Engineer: The target is phospholipase D from Betaproteobacteria: MRKIVPLFLICALAISPAYARKKSAAQELEGAVTSMLQPGSFKVPATGEIEVAFSPNEGAEKLVIKTIDSARSSIRLMAYSFTSAAVVSALLHAKKRGVDVAMVVDSKGNMDEDRSGKATAALSTLATAGVSVRTISIFAIAHDKTIIVDEATVETGSYNFTSSAATRNSENVIVHWNNPQLAAVYLKHFERNWKQGVDFKKRY

The starting nanobody, numbered sequentially along its chain, is: QVQLQESGGGLVQAGGSLRLSCAVSGITFSKAAFYWYRQAPGKQRELVAIIVDLIYKDYADSAKGRFTISRDNTKNTVYLQMDNLKPEDTAVYYCNADDSRGDYWGQGTQVTVSS

The two are predicted to dock like this:
């Protein structure tokens, strides 16, 4: 004779406060990994330090350069407009230090719409120095303005890598120092764009 | 305040050489990148050479092997040495500086290469 177990006994076990405290570090990590594998937003722990600066002339360019100058092993950069001589110089110096530098920039904005030629000159100079440079054209605009340093630090905000962003526009720059979980999320975004980019053609 | 003044243009026969100078004032010269542009009659202005610092330089394909950009931080001057000049190099040559504060242009100097 099979008797139904009393529903009250099952409900009492389900209501126990002990279930709320049994979440392990493994369950928290599994949740983060699952979020990275599915469409939608990502939650990461707020670790490390946050540094912010603004423009015009309120430290935004300095903070961007400081972030590049901090690099010891790798830089991954996503850009829309890319014409800043200061940013080019910082990236060249990083490459001279032996940092692995790769970047993907919007094709139309830098190759077609920049009548000054400074964008293609910047990309060419960086490619000649051994920076891995790609352009991407599959989106209406590749509008990211982001630098990922040493797989641990993320710089982002409104700041295009241009002199106007430093001195004429209202811009914000935020740097998440030493947050590898945030950097990992941004690196997957970089890789999504990178694999769909085209190698920048070097001039002979 | 910021001034870029080109000099050294002129008339030269094909195969000859010219050295352009760009005297710069009103900026922190050692922290600026410098550019040479040219504009031939009926053509759009084109970038010819860039110097970022004493080491990093680049050139348009039409200038590689014939033109050399350099800078002298003690004289606040940028140079363009142009060798083996061709009639196609005939243009007004402009010096340009870019630093964190802005984008600055000289008035240009005419280079004419006769056959």
């Amino acid at each position: 004779m099979r008797k139904i177990v009393p529903l009250f006994l099952i409900c009492a076990l389900a209501i126990s406060p002990a279930y709320a405290r049994k979440k392990s570090a493994a369950q928290e990590l599994e949740g983060a990994v699952t979020s990275m594998l599915q469409p939608g937003s990502f939650k990461v722990p707020a670790t490390g330090e946050i540094e912010v600066a603004f423009s015009p002339n309120e430290g935004a360019e300095k903070l961007v350069i400081k972030t590049i100058d901090s690099a010891r092993s790798s830089i991954r950069l996503m850009a829309y407009s890319f014409t800043s001589a200061a940013v080019v110089s910082a990236l060249l110096h990083a490459k001279k230090r032996g940092v692995d530098v790769a970047m993907v920039v919007d094709s139309k904005g830098n190759m077609d719409e920049d009548r000054s030629g400074k964008a293609t000159a910047a990309l060419s100079t960086l490619a000649t120095a051994g920076v891995s440079v790609r352009t991407i054209s599959i989106f209406a605009i590749a509008h990211d303005k982001t630098i990922i340093v040493d797989e641990a630090t993320v710089e982002t905000g409104s700041y295009n890598f241009t002199s106007s962003a430093a001195t004429r526009n209202s811009e914000n720059v935020i740097v998440h120092w030493n947050n590898p979980q945030l950097a990992a999320v941004y690196l997957k975004h970089f890789e999504r764009n990178w694999k769909q980019g085209v190698d920048f053609k070097k001039r002979y | 305040q910021v001034q870029l003044q080109e000099s050294g243009g002129g008339l030269v026969q094909a195969g000859g050489s010219l050295r352009l100078s760009c005297a710069v004032s009103g900026i922190t010269f050692s922290k600026a990148a410098f550019y040479w542009y040219r504009q031939a009659p009926g053509k759009q202005r084109e970038l010819v050479a860039i110097i970022v610092d004493l080491i990093y330089k680049d050139y348009a394909d039409s200038a590689k092997g014939r033109f050399t950009i350099s800078r002298d931080n003690t004289k606040n001057t940028v140079y363009l040495q142009m060798d083996n000049l061709k009639p196609e190099d005939t243009a007004v040559y402009y010096c340009n500086a870019d630093d964190s504060r802005g984008d600055y242009w000289g008035q240009g100097t005419q280079v004419t290469v006769s056959s």

All structures and binding outcomes here are computed, and none is measured in an assay.

Judge the binder's Asp53Asn variant, in CDR2: does binding drop?

Analyst: Yes, predicted binding drops. The amide keeps aspartate's size without its charge, but neither design has a reliable pose, so contacts cannot explain the loss.

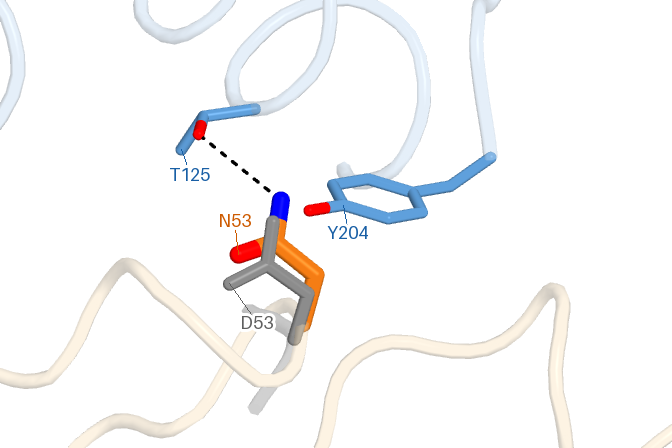
Asp53Asn near target Thr125 and Tyr204, with the old binder overlaid on the new pose (old side chain gray, new orange, target residues blue). Dashes in these pictures mark polar contacts in a single prediction; the discussion ignores those that don't recur across predictions.

Engineer: True or false: Asp53Gln would outperform the incumbent, our best design so far.

Analyst: False, it is predicted to underperform. The longer amide also leaves the binder's placement uncertain, and the starting design stays.

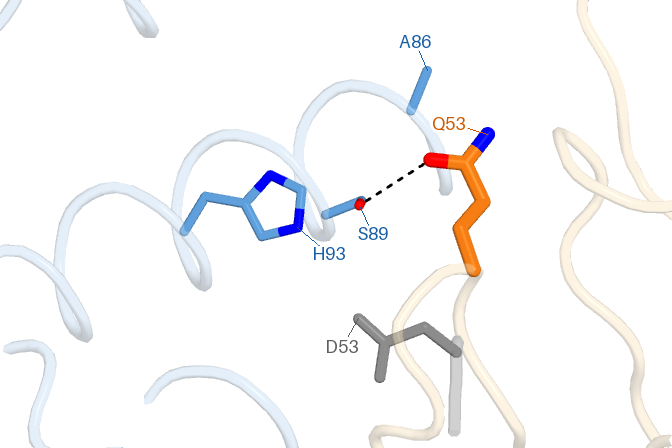
Asp53Gln near target Ala86, Ser89 and His93.

Engineer: Does Ala33Glu, in CDR1, weaken the interaction?

Analyst: Yes, it weakens the modelled interaction. A methyl group gives way to a longer, charged side chain, but without a trustworthy pose the cause is unclear.

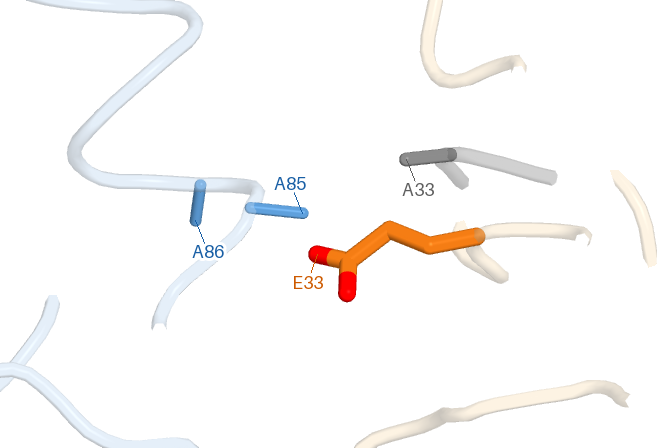
Ala33Glu near target Ala85 and Ala86.

Engineer: Can you tell me whether Leu54Glu, in CDR2, damages the interface?

Analyst: No, it is predicted to benefit binding, and this design becomes the incumbent. The binder now has a credible pose, although its Glu54 makes no consistent contact with the target. The benefit may be indirect, perhaps from replacing an exposed hydrophobic side chain with a polar one.

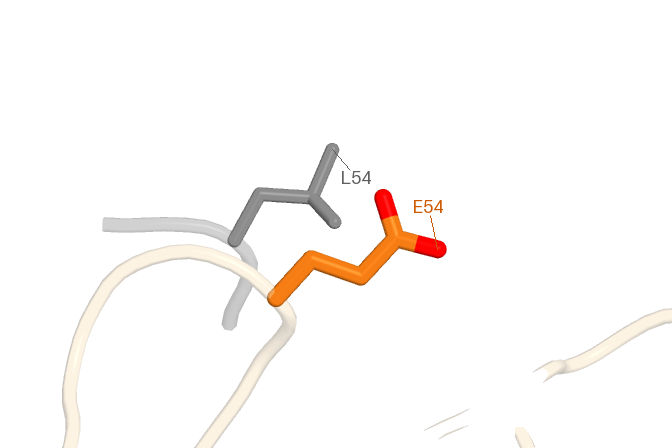
Leu54Glu, with no target residue near enough to draw.

Engineer: After Asp53Ser on this new incumbent, how well does the binder bind?

Analyst: About as well as before, by prediction, so Asp53 stays. The aspartate grazes target His93, while serine grazes target Ser89. Binder Val52 moves from target Ser89 to Ala85, and binder Ile55 and Tyr56 gain packing against target His93 and Val88, respectively. Binder Asp58 loses its hydrogen bond to target Ser124 and its salt bridge to target Lys202. These changes may offset each other.

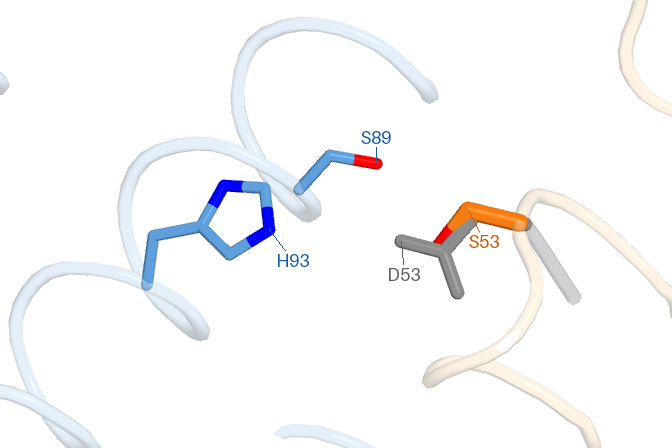
Asp53Ser near target Ser89 and His93.

Engineer: Classify the effect of Glu54Ser on binding as increased, decreased or unchanged.

Analyst: Unchanged in the prediction, so Glu54 stays. Neither side chain holds a contact with the target. That suggests the earlier gain comes from removing leucine rather than adding a charge.

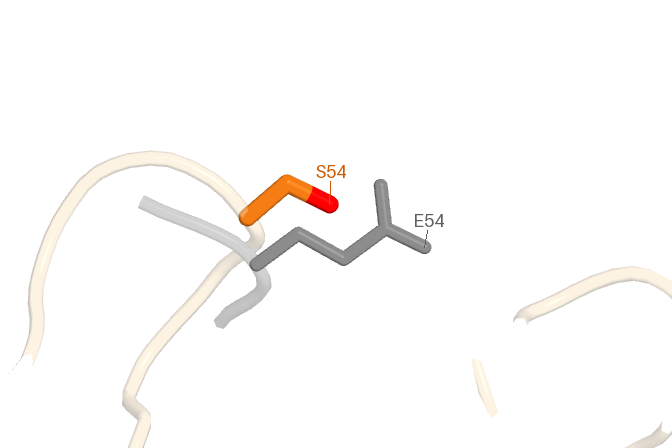
Glu54Ser, with no target residue near enough to draw.

Engineer: Judge Tyr56Arg, in CDR2: does binding drop?

Analyst: Yes, computed binding drops. The tyrosine rests against target Leu92, and with arginine the pose becomes uncertain. A flexible, charged side chain is probably a poor partner for that hydrophobic helix residue.

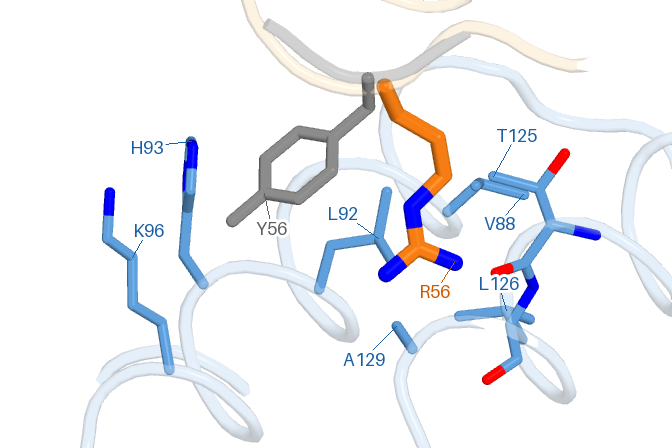
Tyr56Arg overlaid on the earlier pose, near target Val88, Leu92, His93 and Lys96.

Engineer: True or false: Asp98Leu, in CDR3, would outperform the incumbent.

Analyst: False, it is predicted to underperform badly. The aspartate forms a salt bridge with target Lys118. Leucine cannot pair with that charge, which may be why no dependable pose remains.

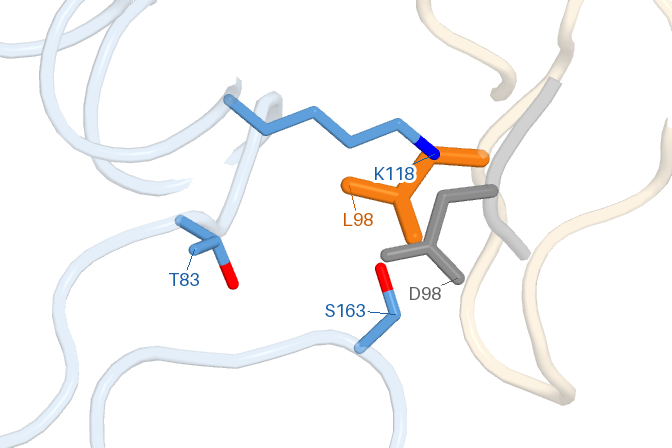
Asp98Leu overlaid on the earlier pose, near target Thr83, Lys118 and Ser163.

Engineer: Does Tyr35Val, in CDR1, weaken the interaction?

Analyst: Yes, the predicted interaction weakens. The tyrosine lies against target Lys118, whereas the valine design has no clear placement. Lysine's long hydrocarbon stem suits an aromatic ring, and valine may be too short to reach it.

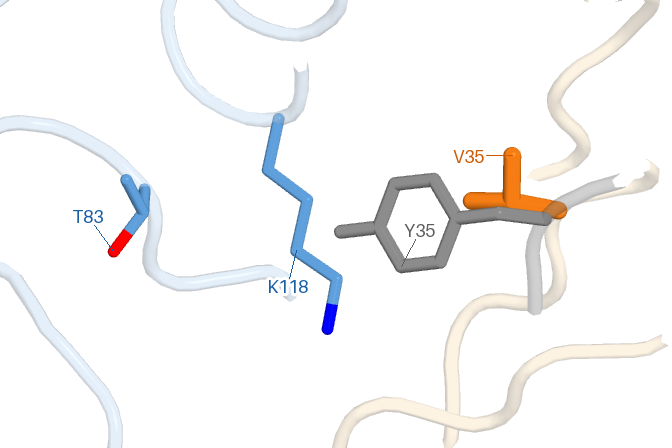
Tyr35Val near target Thr83 and Lys118.

Engineer: Can you tell me whether Tyr35Leu damages the interface?

Analyst: Yes, binding is expected to suffer. Leucine reaches farther than valine, yet the pose is again unreliable. Hydrophobicity alone apparently cannot replace the ring against target Lys118.

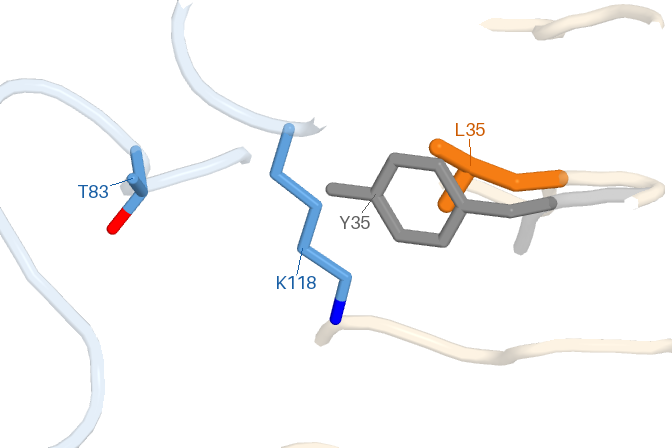
Tyr35Leu near target Thr83 and Lys118.

Engineer: After Tyr35Asp, how well does the binder bind?

Analyst: Far less well, by prediction, and without a settled pose. An acid might seem a natural partner for target Lys118, but this position appears to need tyrosine's broad packing surface more than a complementary charge.

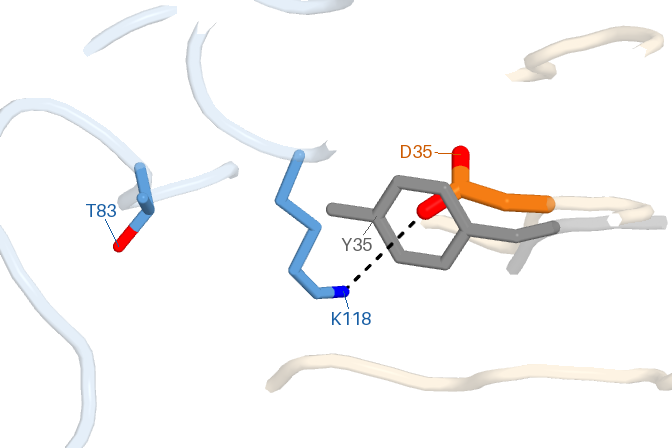
Tyr35Asp near target Thr83 and Lys118.

Engineer: Classify the effect of Ile50Leu, in CDR2, on binding.

Analyst: Greatly increased in the prediction, so Leu50 joins Glu54 in the incumbent. Isoleucine sits against target Ala121, while leucine only brushes it. Binder Val52 moves from target Ser89 to Ala85, binder Asp53 gains a hydrogen bond to target Ser89, and binder Ile55 meets target His93. Binder Asp58 loses its links to target Ser124 and Lys202.

Moving the side chain's branch point may let CDR2 settle differently. Asp53Ser produces many of the same shifts with no gain, however, so these contacts are at most a partial explanation.

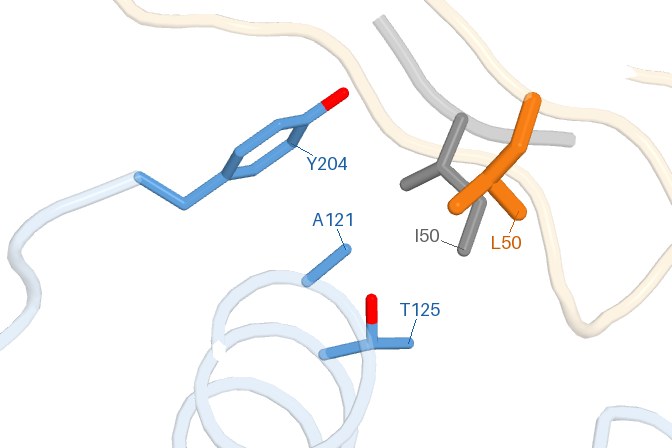
Ile50Leu near target Ala121, Thr125 and Tyr204.

Engineer: Judge Tyr56Met: does binding drop?

Analyst: Yes, modelled binding drops sharply. In this incumbent the tyrosine nestles among target Ala85, Val88, Leu92 and Thr125. Methionine gives no convincing pose, perhaps because a flexible chain cannot fill that largely hydrophobic patch as the ring does.

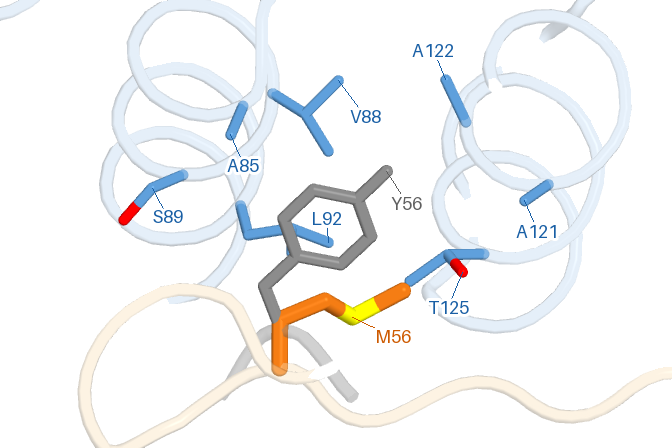
Tyr56Met overlaid on the earlier pose, near target Ala85, Val88, Leu92 and Thr125.

Engineer: True or false: Asp103Gln, in CDR3, would outperform the incumbent.

Analyst: False, the two are predicted to tie, so Asp103 stays. The aspartate only skims target Lys118 and Arg168, and glutamine skims just the lysine. Binder Asp61 also loses its packing against target Tyr204. The charge at this peripheral position seems dispensable.

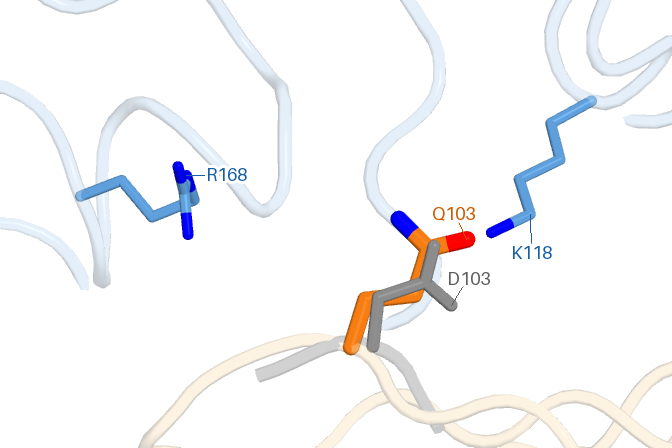
Asp103Gln near target Lys118 and Arg168.

Engineer: Does Tyr56Phe weaken the interaction?

Analyst: Yes, it greatly weakens the computed interaction. The pose shifts, and the ring keeps target Leu92 but trades Ala85, Val88 and Thr125 for His93. Binder Tyr59 gains a backbone hydrogen bond to target Lys202, while binder Ile55 and Asp61 lose target His93 and Tyr204, respectively. Only the hydroxyl is removed, so it may help position the ring, although no hydrogen bond from it to the target is evident.

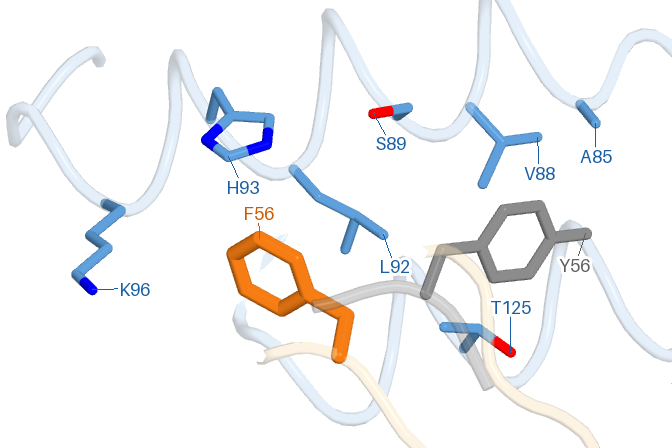
Tyr56Phe near target Ala85, Val88, Leu92, His93 and Thr125.

Engineer: Can you tell me whether Asp58Thr, in CDR2, damages the interface?

Analyst: Yes, predicted binding suffers. Threonine keeps aspartate's hydrogen bond to target Thr125 and its packing against target Tyr204, and adds packing against Thr125. The cost may lie elsewhere. Binder Leu50 closes onto target Ala121, and binder Val52 returns from target Ala85 to Ser89. Binder Asp53 loses its hydrogen bond to that serine, and binder Ile55 leaves target His93.

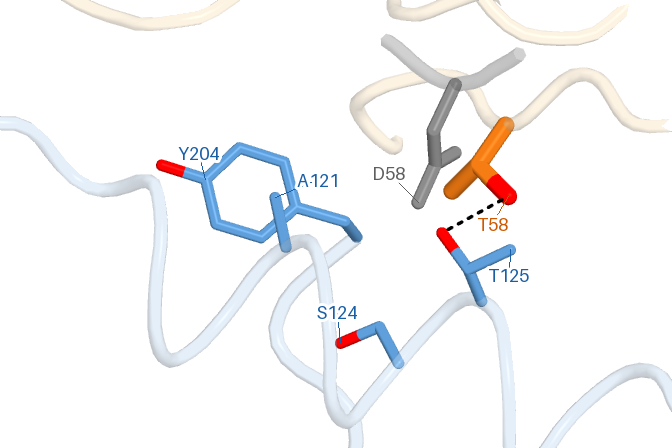
Asp58Thr near target Ala121, Ser124, Thr125 and Tyr204.

Engineer: After Tyr35Gln, how well does the binder bind?

Analyst: Much less well, according to the prediction. The ring against target Lys118 is gone and the pose becomes doubtful. A neutral amide seems no more able to replace it than the aliphatic or acidic side chains.

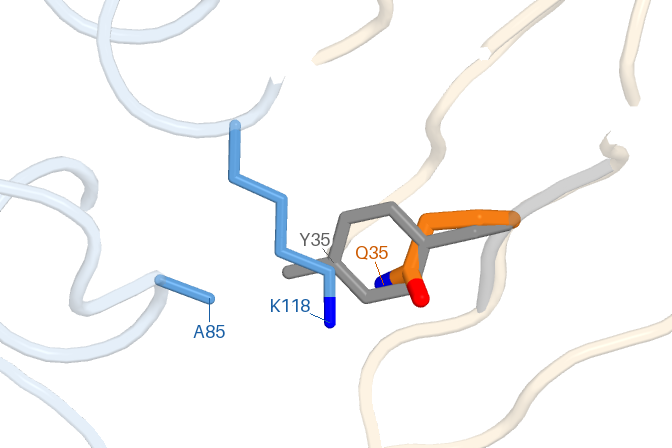
Tyr35Gln overlaid on the earlier pose, near target Ala85 and Lys118.

Engineer: Classify the effect of Asp58Tyr on binding.

Analyst: Greatly increased in the prediction, making this design the incumbent. Aspartate's hydrogen bond to target Thr125 and packing against target Tyr204 give way to tyrosine lying against target Ala121. Binder Asn96 also loses a hydrogen bond to target Lys118. Covering a small hydrophobic helix residue with a broad ring may outweigh those losses.

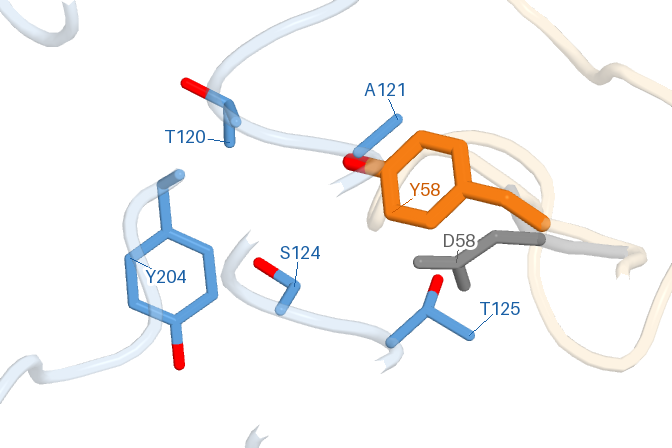
Asp58Tyr near target Thr120, Ala121, Ser124, Thr125 and Tyr204.

Engineer: Which design is best overall?

Analyst: The one carrying Ile50Leu, Leu54Glu and Asp58Tyr. It is predicted to bind far better than the start, with a confidently modelled interface. Its sequence is: QVQLQESGGGLVQAGGSLRLSCAVSGITFSKAAFYWYRQAPGKQRELVALIVDEIYKYYADSAKGRFTISRDNTKNTVYLQMDNLKPEDTAVYYCNADDSRGDYWGQGTQVTVSS

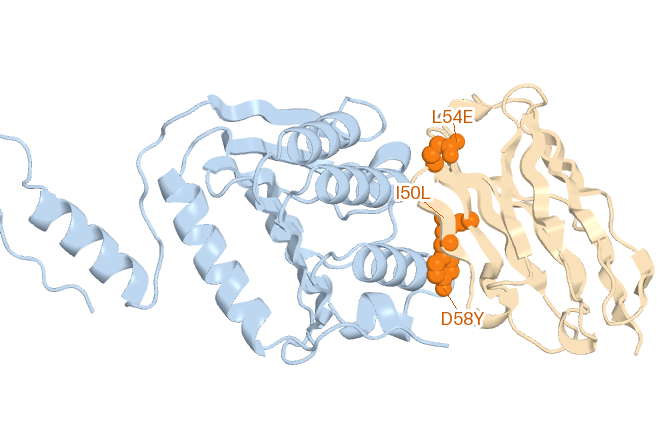
The whole final complex, with the target pale blue, the binder pale orange and the side chains that differ from the start as orange spheres.

Engineer: What does this target want from a binder?

Analyst: The predictions favor two areas of contact. The first is a helical surface covered by CDR2. Binder Tyr56 sits among target Ala85, Val88, Leu92 and Thr125, and binder Tyr58 covers target Ala121. Binder Asp53 hydrogen-bonds to target Ser89, though serine is tolerated there in an earlier design. Aliphatic packing comes from binder Val52 against target Ala85 and binder Ile55 against target Leu92, His93 and Lys96.

The second centres on target Lys118, which favors tyrosine at binder position 35 for packing and an acid at 98 for a salt bridge. That Asp98 also hydrogen-bonds to target Ser163. Nearby, binder framework Tyr37 hydrogen-bonds to the backbone of target Ser116, and framework Leu47 rests against target Gly117, although no substitution tests either.

With little or no direct contact, the predictions also favor leucine at binder position 50 and a polar residue, glutamate or serine, at 54. They argue against replacing Tyr35 with smaller, nonaromatic side chains, making Asp98 hydrophobic, placing threonine at 58, or exchanging Tyr56, even for phenylalanine.